# Designing an antibody Fv against an mRNA interferase

The target, an mRNA interferase from unclassified Actinomycetota (possibly one domain of it): MGRRVTYLRGTIWGFAFEPGAAPKPALIVSNNARNQSRWPHVHVVRITTAPKQPRDTIVEIPAGEGATGRVMCDDLIPVPKAQLREQLGALSPNAMRRVDTALKLVLALG

The starting Fv, numbered sequentially along each chain (H: marks heavy, L: light; unprefixed residues are the target's): VH: DVQLVESGGGLVQPGGSRKLSCSASGFTIRDYIMHWVRQAPEKGLEWVAYIDPGGGEAYYADTVKGRFTISRDDPKNTLFLQMTSLRSEDTAMYYCVREVMYDPGHTEYFWGQGTTLTVSS VL: DIVMTQATSSVPVTPGESVSISCRSSKSVKQLYGYDSLYWFLQRPGQSPQLLIYRVSNRLSGVPDRFSGSGSGTAFTLTISRLEAEDVGVYYCMQASLYSDTFGAGTKLELK

Co-folded model of the target and the binder:
């Protein structure tokens, strides 16, 4: 019996953002009804350890979370589920609330 | 153990209505796409409808659009098919089916025992 | 909706022979950003359908290697080599798209 692959909001997956490039951490931010549907992709934002100029759309990941670095909420893209092969970690509900705030800024949602 | 148990079939007049139920045990339907699939006597399989997890969208075969409504009650772990304007061609065994995606494209289907609907005057 | 056509409704068979079952779709079964959504099911007499092949050619765990799937575009084939008596029943191809599923009408294998 195979294990179910579960694409959940707040989980972090390896994804090659450029063809042929090494996989980098991608945080799933689409809602779980969409993530668990037959729709073939999820929406992610990139996580980077590279230093960045502070912005309200960049969320510094707190110590002790399932990843290190910062969430680049401006880099919201759809990615194929088939290209998310390895789960690397997850962010806590508290960290995800900060991501939610940044995404609202990016998308002008109040 | 995982089980899907359908109920609510029986004899119905043409033009009538009927609501089928599927009680699930051994897993929580909230996390899965759920289907109804039917098979008329001595005929092939016909997909009827599916509904996305968590109160997501529902999709229907052309043959039942506007007449049938699939719904789910996740707290009660129950799937429904509300049928109206029933016709003789709706006579079939109705299966509740759980869809499990292990990978994109690697999907498995787990079937209930079925409940028989007969539409006849 | 995509129409799935299995042109042959019944094939009388003898154990040990090889048999091929054809399935044709009215348009491509390839999903956006992904895989071909073509499946093969067997329904043995008195039983619920069981999945044999997913994604055109991938056997489920426990399915004997005498079952093989192939195809491209809109034409697909299930081949059973060295058929055994337990292989009788009705074989359905199915496509699963974003919005709908569609079964073929089925091809019955029955012993001569």
């Amino acid at each position: 019996m195979g294990r179910r692959v579960t694409y959940l909001r707040g989980t972090i997956w390896g994804f090659a953002f450029e063809p042929g490039a090494a996989p980098k951490p991608a945080l799933i931010v689409s809602n779980n009804a969409r993530n668990q549907s037959r729709w073939p992709h999820v929406h992610v934002v990139r996580i980077t350890t590279a230093p960045k100029q502070p912005r309200d759309t960049i969320v510094e990941i707190p110590a002790g979370e399932g990843a290190t670095g910062r969430v680049m909420c401006d880099d919201l893209i759809p990615v194929p589920k088939a290209q998310l092969r390895e789960q690397l970690g997850a962010l806590s509900p508290n960290a995800m609330r900060r991501v939610d705030t940044a995404l609202k800024l990016v998308l002008a949602l109040g | 153990d995982v089980q899907l148990v359908e109920s609510g079939g029986g004899l119905v007049q043409p033009g009538g209505s009927r609501k089928l139920s599927c009680s699930a045990s051994g897993f929580t339907i909230r996390d899965y796409i759920m289907h109804w699939v039917r098979q008329a006597p001595e005929k092939g399989l016909e997909w009827v409808a599916y509904i996305d997890p968590g109160g997501g969208e529902a999709y229907y075969a052309d043959t039942v659009k506007g007449r049938f409504t699939i719904s789910r009650d996740d707290p009660k772990n129950t799937l429904f098919l509300q049928m109206t304007s029933l016709r003789s061609e709706d006579t079939a065994m109705y299966y509740c089916v759980r869809e499990v995606m292990y990978d994109p494209g690697h999907t498995e289907y787990f079937w209930g025992q079925g409940t028989t609907l007969t539409v006849s005057s | 909706d995509i129409v799935m056509t299995q042109a042959t409704s019944s094939v009388p068979v003898t154990p040990g022979e090889s048999v091929s079952i054809s399935c044709r779709s009215s348009k491509s079964v390839k999903q956006l950003y992904g895989y071909d959504s073509l499946y093969w099911f067997l329904q043995r007499p008195g039983q619920s359908p069981q999945l044999l092949i997913y994604r055109v050619s991938n056997r489920l765990s426990g399915v004997p290697d005498r079952f093989s799937g192939s195809g491209s575009g809109t034409a697909f084939t299930l081949t059973i080599s060295r058929l055994e008596a337990e292989d009788v029943g009705v074989y359905y191809c199915m496509q699963a798209s974003l919005y709908s599923d569609t079964f073929g009408a089925g091809t019955k294998l029955e012993l001569k």

Every structure and binding outcome here comes from prediction, and nothing has been measured.

## Round 1: L:D101G

L:D101, in CDR-L3, forms a salt bridge with R38. How does the glycine variant bind compared with the starting design, our incumbent?

Result: It is predicted to bind more weakly, and the incumbent stays. No reliable pose emerges. Glycine has no carboxylate to pair with the arginine, which probably explains the loss.

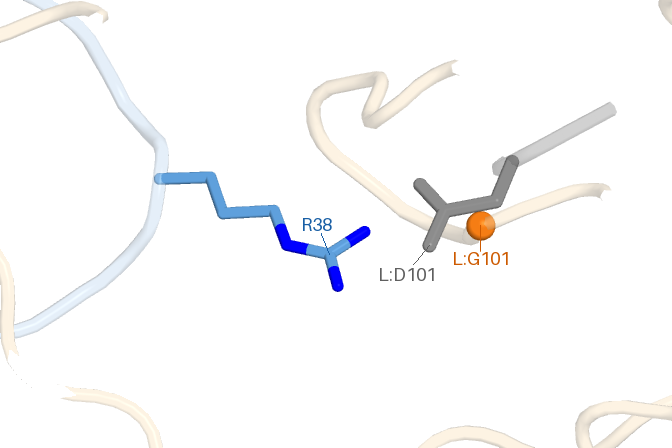
L:D101G beside R38, with the old side chain in gray, the new in orange and target residues in blue. Here and below, any dashes link polar atoms that lie close in one sampled model; only those that persist from model to model count as bonds in the text.

## Round 2: H:Y109E/L:L32D

H:Y109 in CDR-H3 grazes R38, and L:L32 in CDR-L1 rests against P40. Might making both acidic weaken the binder?

Result: Yes, predicted binding is weaker. The pose is uncertain, and neither change is isolated, though aspartate would be a poor partner for a nonpolar proline ring.

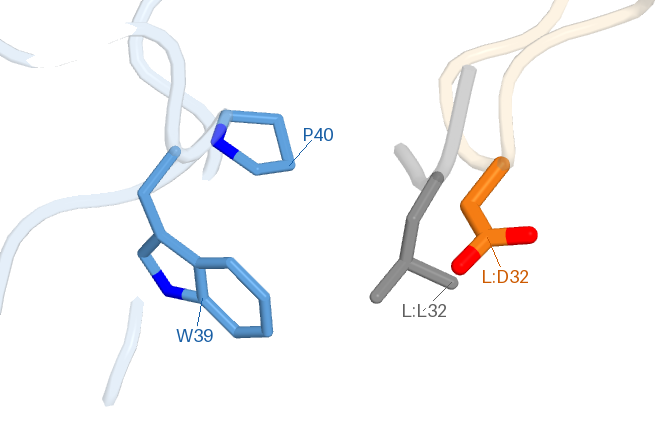
L:L32D near W39 and P40, laid onto the earlier design's pose.

## Round 3: H:Y50D

H:Y50, in CDR-H2, lies against R38. Does aspartate here strengthen the hold?

Result: No, computed binding weakens. The complex cannot be modelled with confidence. An aromatic ring can support arginine's flat guanidinium group, and a short acid may not replace that surface, despite its complementary charge.

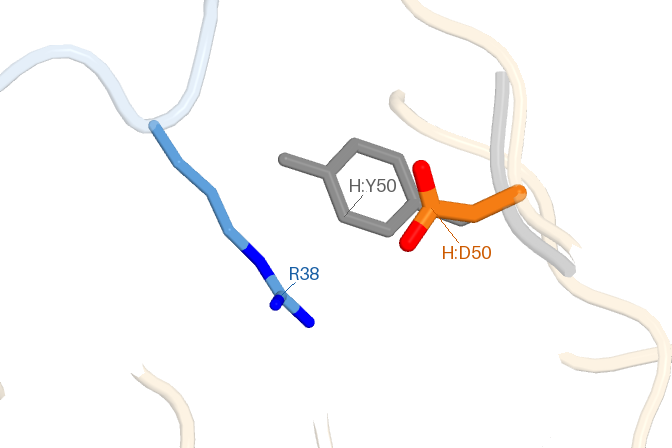
H:Y50D near R38, laid onto the earlier design's pose.

## Round 4: H:Y102W/L:D101R

H:Y102 in CDR-H3 covers G2, R3 and R4 and makes a backbone-to-backbone hydrogen bond with V5. L:D101 pairs with R38. How does a variant with tryptophan and arginine, respectively, compare?

Result: It is expected to bind less tightly. No dependable pose is found. Placing a positive charge beside R38 is a plausible cause, but the tryptophan may contribute too.

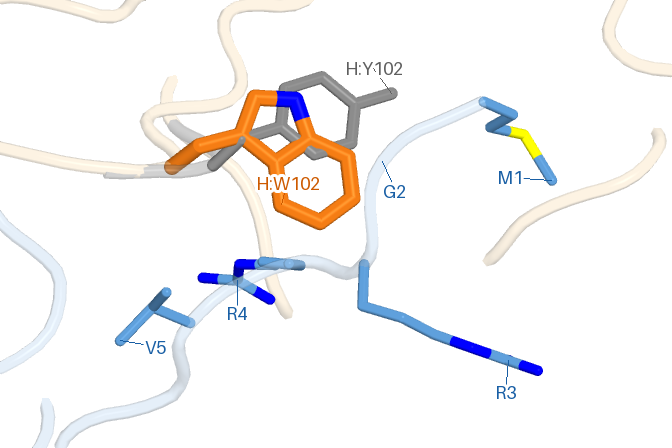
H:Y102W beside target residues M1 through V5, laid onto the earlier design's pose.

## Round 5: L:Y33L

L:Y33, in CDR-L1, sits against P40 and P80. Would leucine make this a weaker binder?

Result: Yes, weaker by prediction. The binder's placement becomes unclear. Aromatic rings stack well on prolines, and leucine may cover them less effectively.

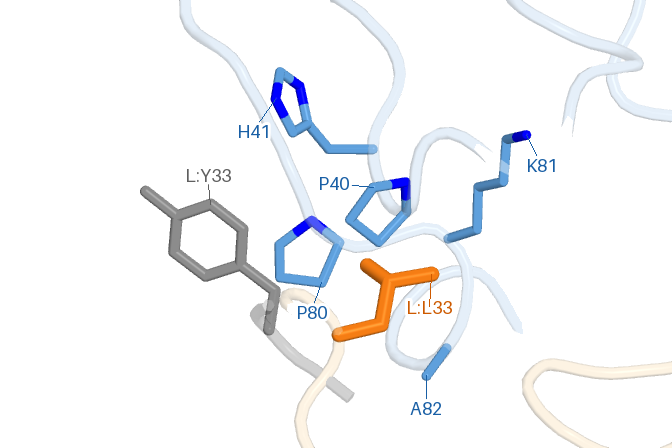
L:Y33L with P40, H41, P80, K81 and A82, laid onto the earlier design's pose.

## Round 6: H:M101I

H:M101, in CDR-H3, only brushes R4, V5, S37 and K81. Does isoleucine tighten the grip?

Result: Yes, predicted binding strengthens, and this variant becomes the incumbent. H:I101 nestles against R38, while L:L32 gains packing and L:Y33 a hydrogen bond with the target's H41. A branched, less flexible side chain may seat the loop more firmly than methionine does.

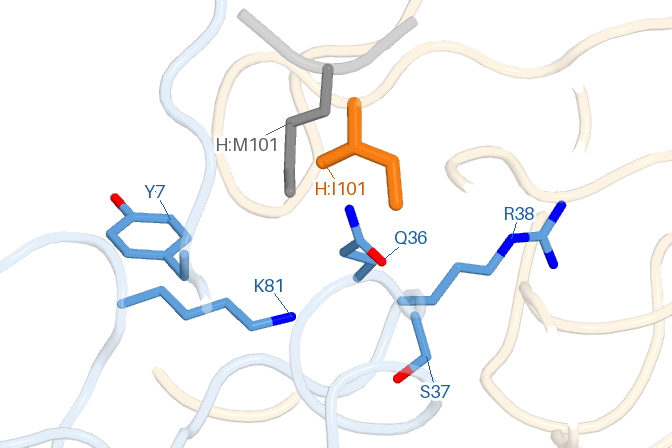
H:M101I among Y7, Q36, S37, R38 and K81.

## Round 7: H:I101D

The new H:I101 leans on R38. How does aspartate compare with it?

Result: Modelled binding is far weaker, so isoleucine stays. There is no trustworthy pose. Since methionine and isoleucine both do better, this position seems to need nonpolar bulk, even beside an arginine.

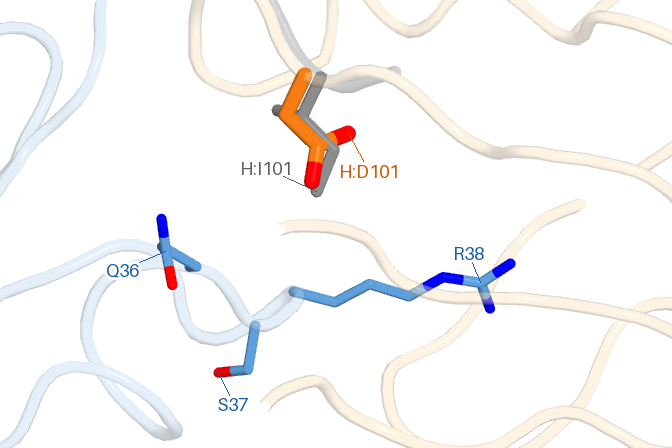
H:I101D near Q36, S37 and R38.

## Round 8: H:G56D

H:G56, in CDR-H2, makes slight contact with A33. Could aspartate here weaken binding?

Result: Yes, a weaker binder is predicted. With the pose unresolved, the cause is uncertain. The loop may need glycine's backbone freedom, and alanine offers an acid no partner.

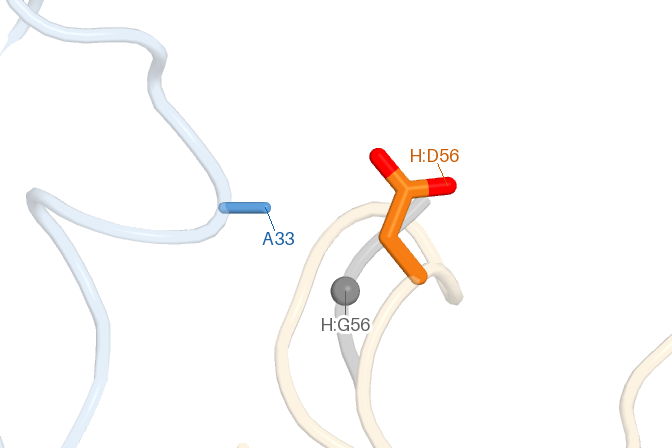
H:G56D near A33, laid onto the earlier design's pose.

## Round 9: H:Y109F/L:D101L

H:Y109 skims R38, and L:D101 forms a salt bridge with it. Does replacing them with phenylalanine and leucine strengthen the hold?

Result: No, computed binding is much weaker. No convincing pose forms. The hydroxyl and carboxylate vanish together, so the blame cannot be divided, but every variant lacking L:D101 has fared worse.

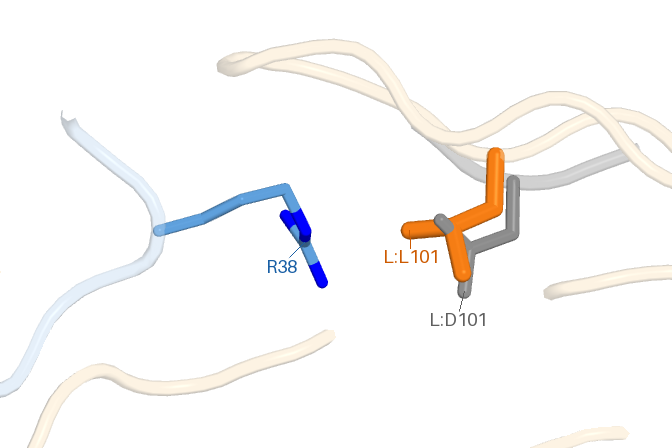
L:D101L beside R38.

## Round 10: H:Y32E

H:Y32, in CDR-H1, lies along R4 and hydrogen-bonds to it. How does glutamate compare?

Result: Predicted binding is about the same, and the incumbent keeps its tyrosine. H:E32 forms a salt bridge with R4, and H:V100 gains contact with it, but the positive H:R98 also ends up close to R4. That repulsion and the lost ring may cancel the gains.

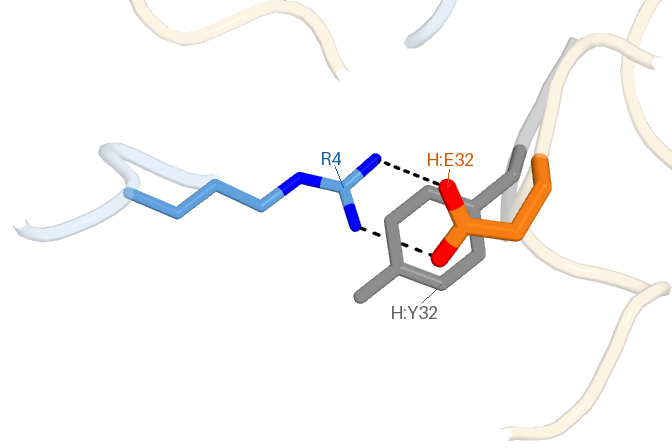
H:Y32E beside R4.

## Round 11: H:Y102V

In the incumbent, H:Y102 rests on G2 and R4. Might the smaller valine weaken binding?

Result: No, predicted binding is far stronger, giving a new incumbent. H:V102 restores the backbone hydrogen bond with V5 seen at the start. H:I101 gains a backbone hydrogen bond to R4, H:D103 meets V5, and H:P104 reaches Y7.

Valine favors an extended backbone and may help CDR-H3 lie along the target's N-terminal segment. This apparently outweighs CDR-L1 losing its H41 contacts and the packing of L:L32 against P40.

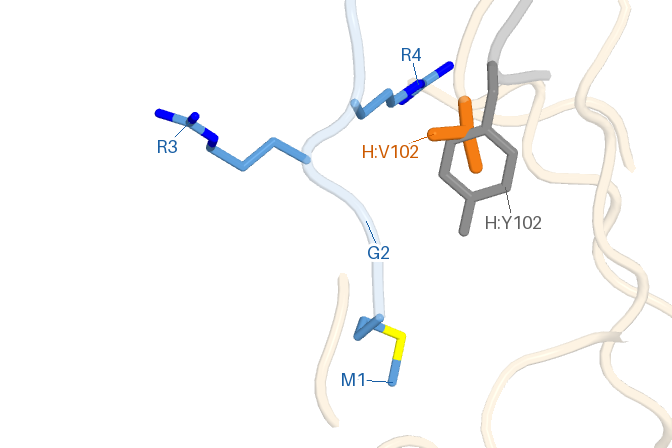
H:Y102V beside M1, G2, R3 and R4.

## Round 12: L:L98I

L:L98, in CDR-L3, fits against R38 and W39. Does its isomer isoleucine strengthen the hold?

Result: No, modelled binding weakens, and leucine stays. L:I98 touches the same residues and L:Y99 gains contact with W39, but H:E99 and L:L32 lose their packing against R38, and H:I101 loses its bond to R4. Branching nearer the backbone may shift the fit around R38.

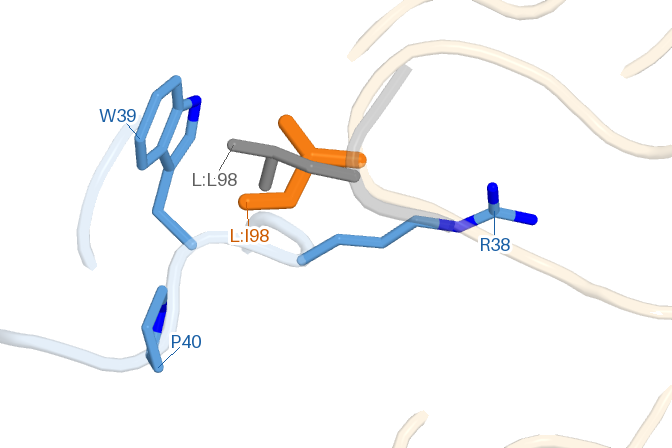
L:L98I beside R38, W39 and P40.

## Round 13: H:Y109W

H:Y109 now hydrogen-bonds to R38. How does tryptophan compare?

Result: It is predicted to bind more weakly and is dropped. H:W109 hardly reaches R38, and the H:E99–R38 packing, H:I101–R4 bond and H:D103–V5 contact disappear. Regained contacts from H:Y32 to R4 and from CDR-L1 to P40 and H41 do not compensate. Tyrosine's hydroxyl probably matters, consistent with the paired changes that also removed it.

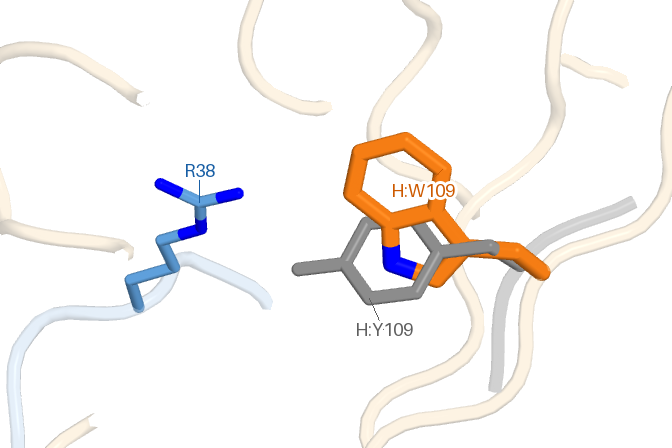
H:Y109W beside R38.

## Round 14: H:G55N

H:G55, in CDR-H2, lightly touches A33. Would asparagine make a weaker binder?

Result: Yes, far weaker by prediction, so glycine stays. The pose is unreliable, and so slight a contact does not explain the drop. The loop's shape may depend on glycine.

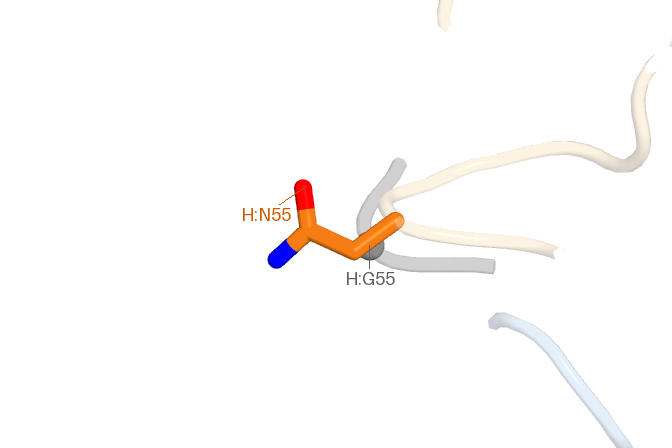
H:G55N, with no target residue close enough to be drawn.

## Round 15: H:P104V/L:Y99F

H:P104 in CDR-H3 contacts Y7, K81 and A82, while L:Y99 in CDR-L3 just grazes W39. Do valine and phenylalanine, respectively, strengthen binding?

Result: Yes, predicted binding improves, and both are kept. H:V104 stays against K81 and A82 but leaves Y7, and L:F99 makes no consistent target contact. H:D103 gains a salt bridge with R85. Removing proline may free the loop to form it, though neither change is tested alone.

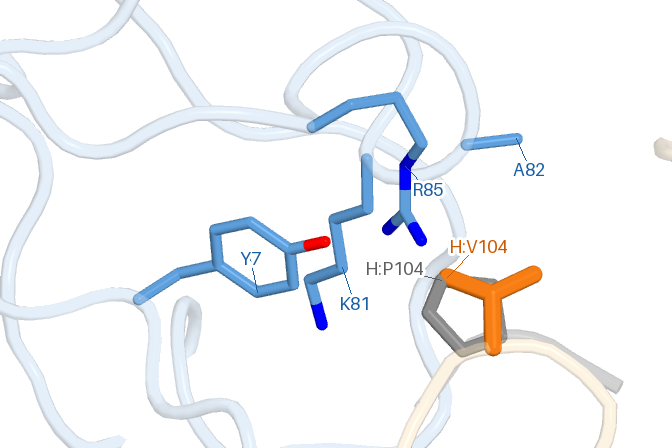
H:P104V among Y7, K81, A82 and R85.

## The best design

The final incumbent carries H:M101I/H:Y102V/H:P104V/L:Y99F. It has a confidently modelled interface and is predicted to bind far more strongly than the starting design.

Its sequence: VH: DVQLVESGGGLVQPGGSRKLSCSASGFTIRDYIMHWVRQAPEKGLEWVAYIDPGGGEAYYADTVKGRFTISRDDPKNTLFLQMTSLRSEDTAMYYCVREVIVDVGHTEYFWGQGTTLTVSS VL: DIVMTQATSSVPVTPGESVSISCRSSKSVKQLYGYDSLYWFLQRPGQSPQLLIYRVSNRLSGVPDRFSGSGSGTAFTLTISRLEAEDVGVYYCMQASLFSDTFGAGTKLELK

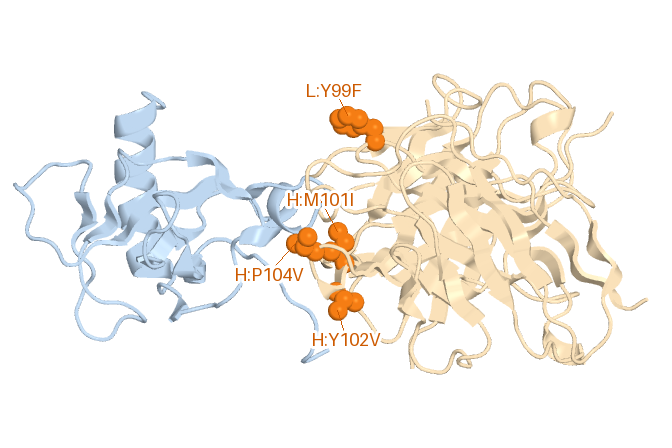
The final complex, with the target in pale blue, the binder in pale orange and side chains that differ from the start as orange spheres.

## What this target wants

The predictions favor enclosing R38 with mixed chemistry: acids at L:D101 and H:E99, an aromatic ring at H:Y50, a hydroxyl at H:Y109, and nonpolar side chains at H:I101 and L:L98. The backbone at L:S97 and L:S100 adds hydrogen bonds.

They also favor a CDR-H3 whose backbone bonds to R4 and V5, with a compact, branched residue at H:V102. In the best model, H:D103 and H:E108 pair with R85 and R3, H:V104 covers K81 and A82, and the ring of L:Y33 rests on P40. Tyrosine and glutamate serve about equally at H:32.

The predictions argue against removing the L:D101 charge, replacing H:G55 or H:G56, or swapping in near relatives such as isoleucine at L:98 and tryptophan at H:109. Although the site is rich in arginine, no added acid improves predicted binding, and aspartate is a poor trade where H:Y50 or H:I101 supplies packing.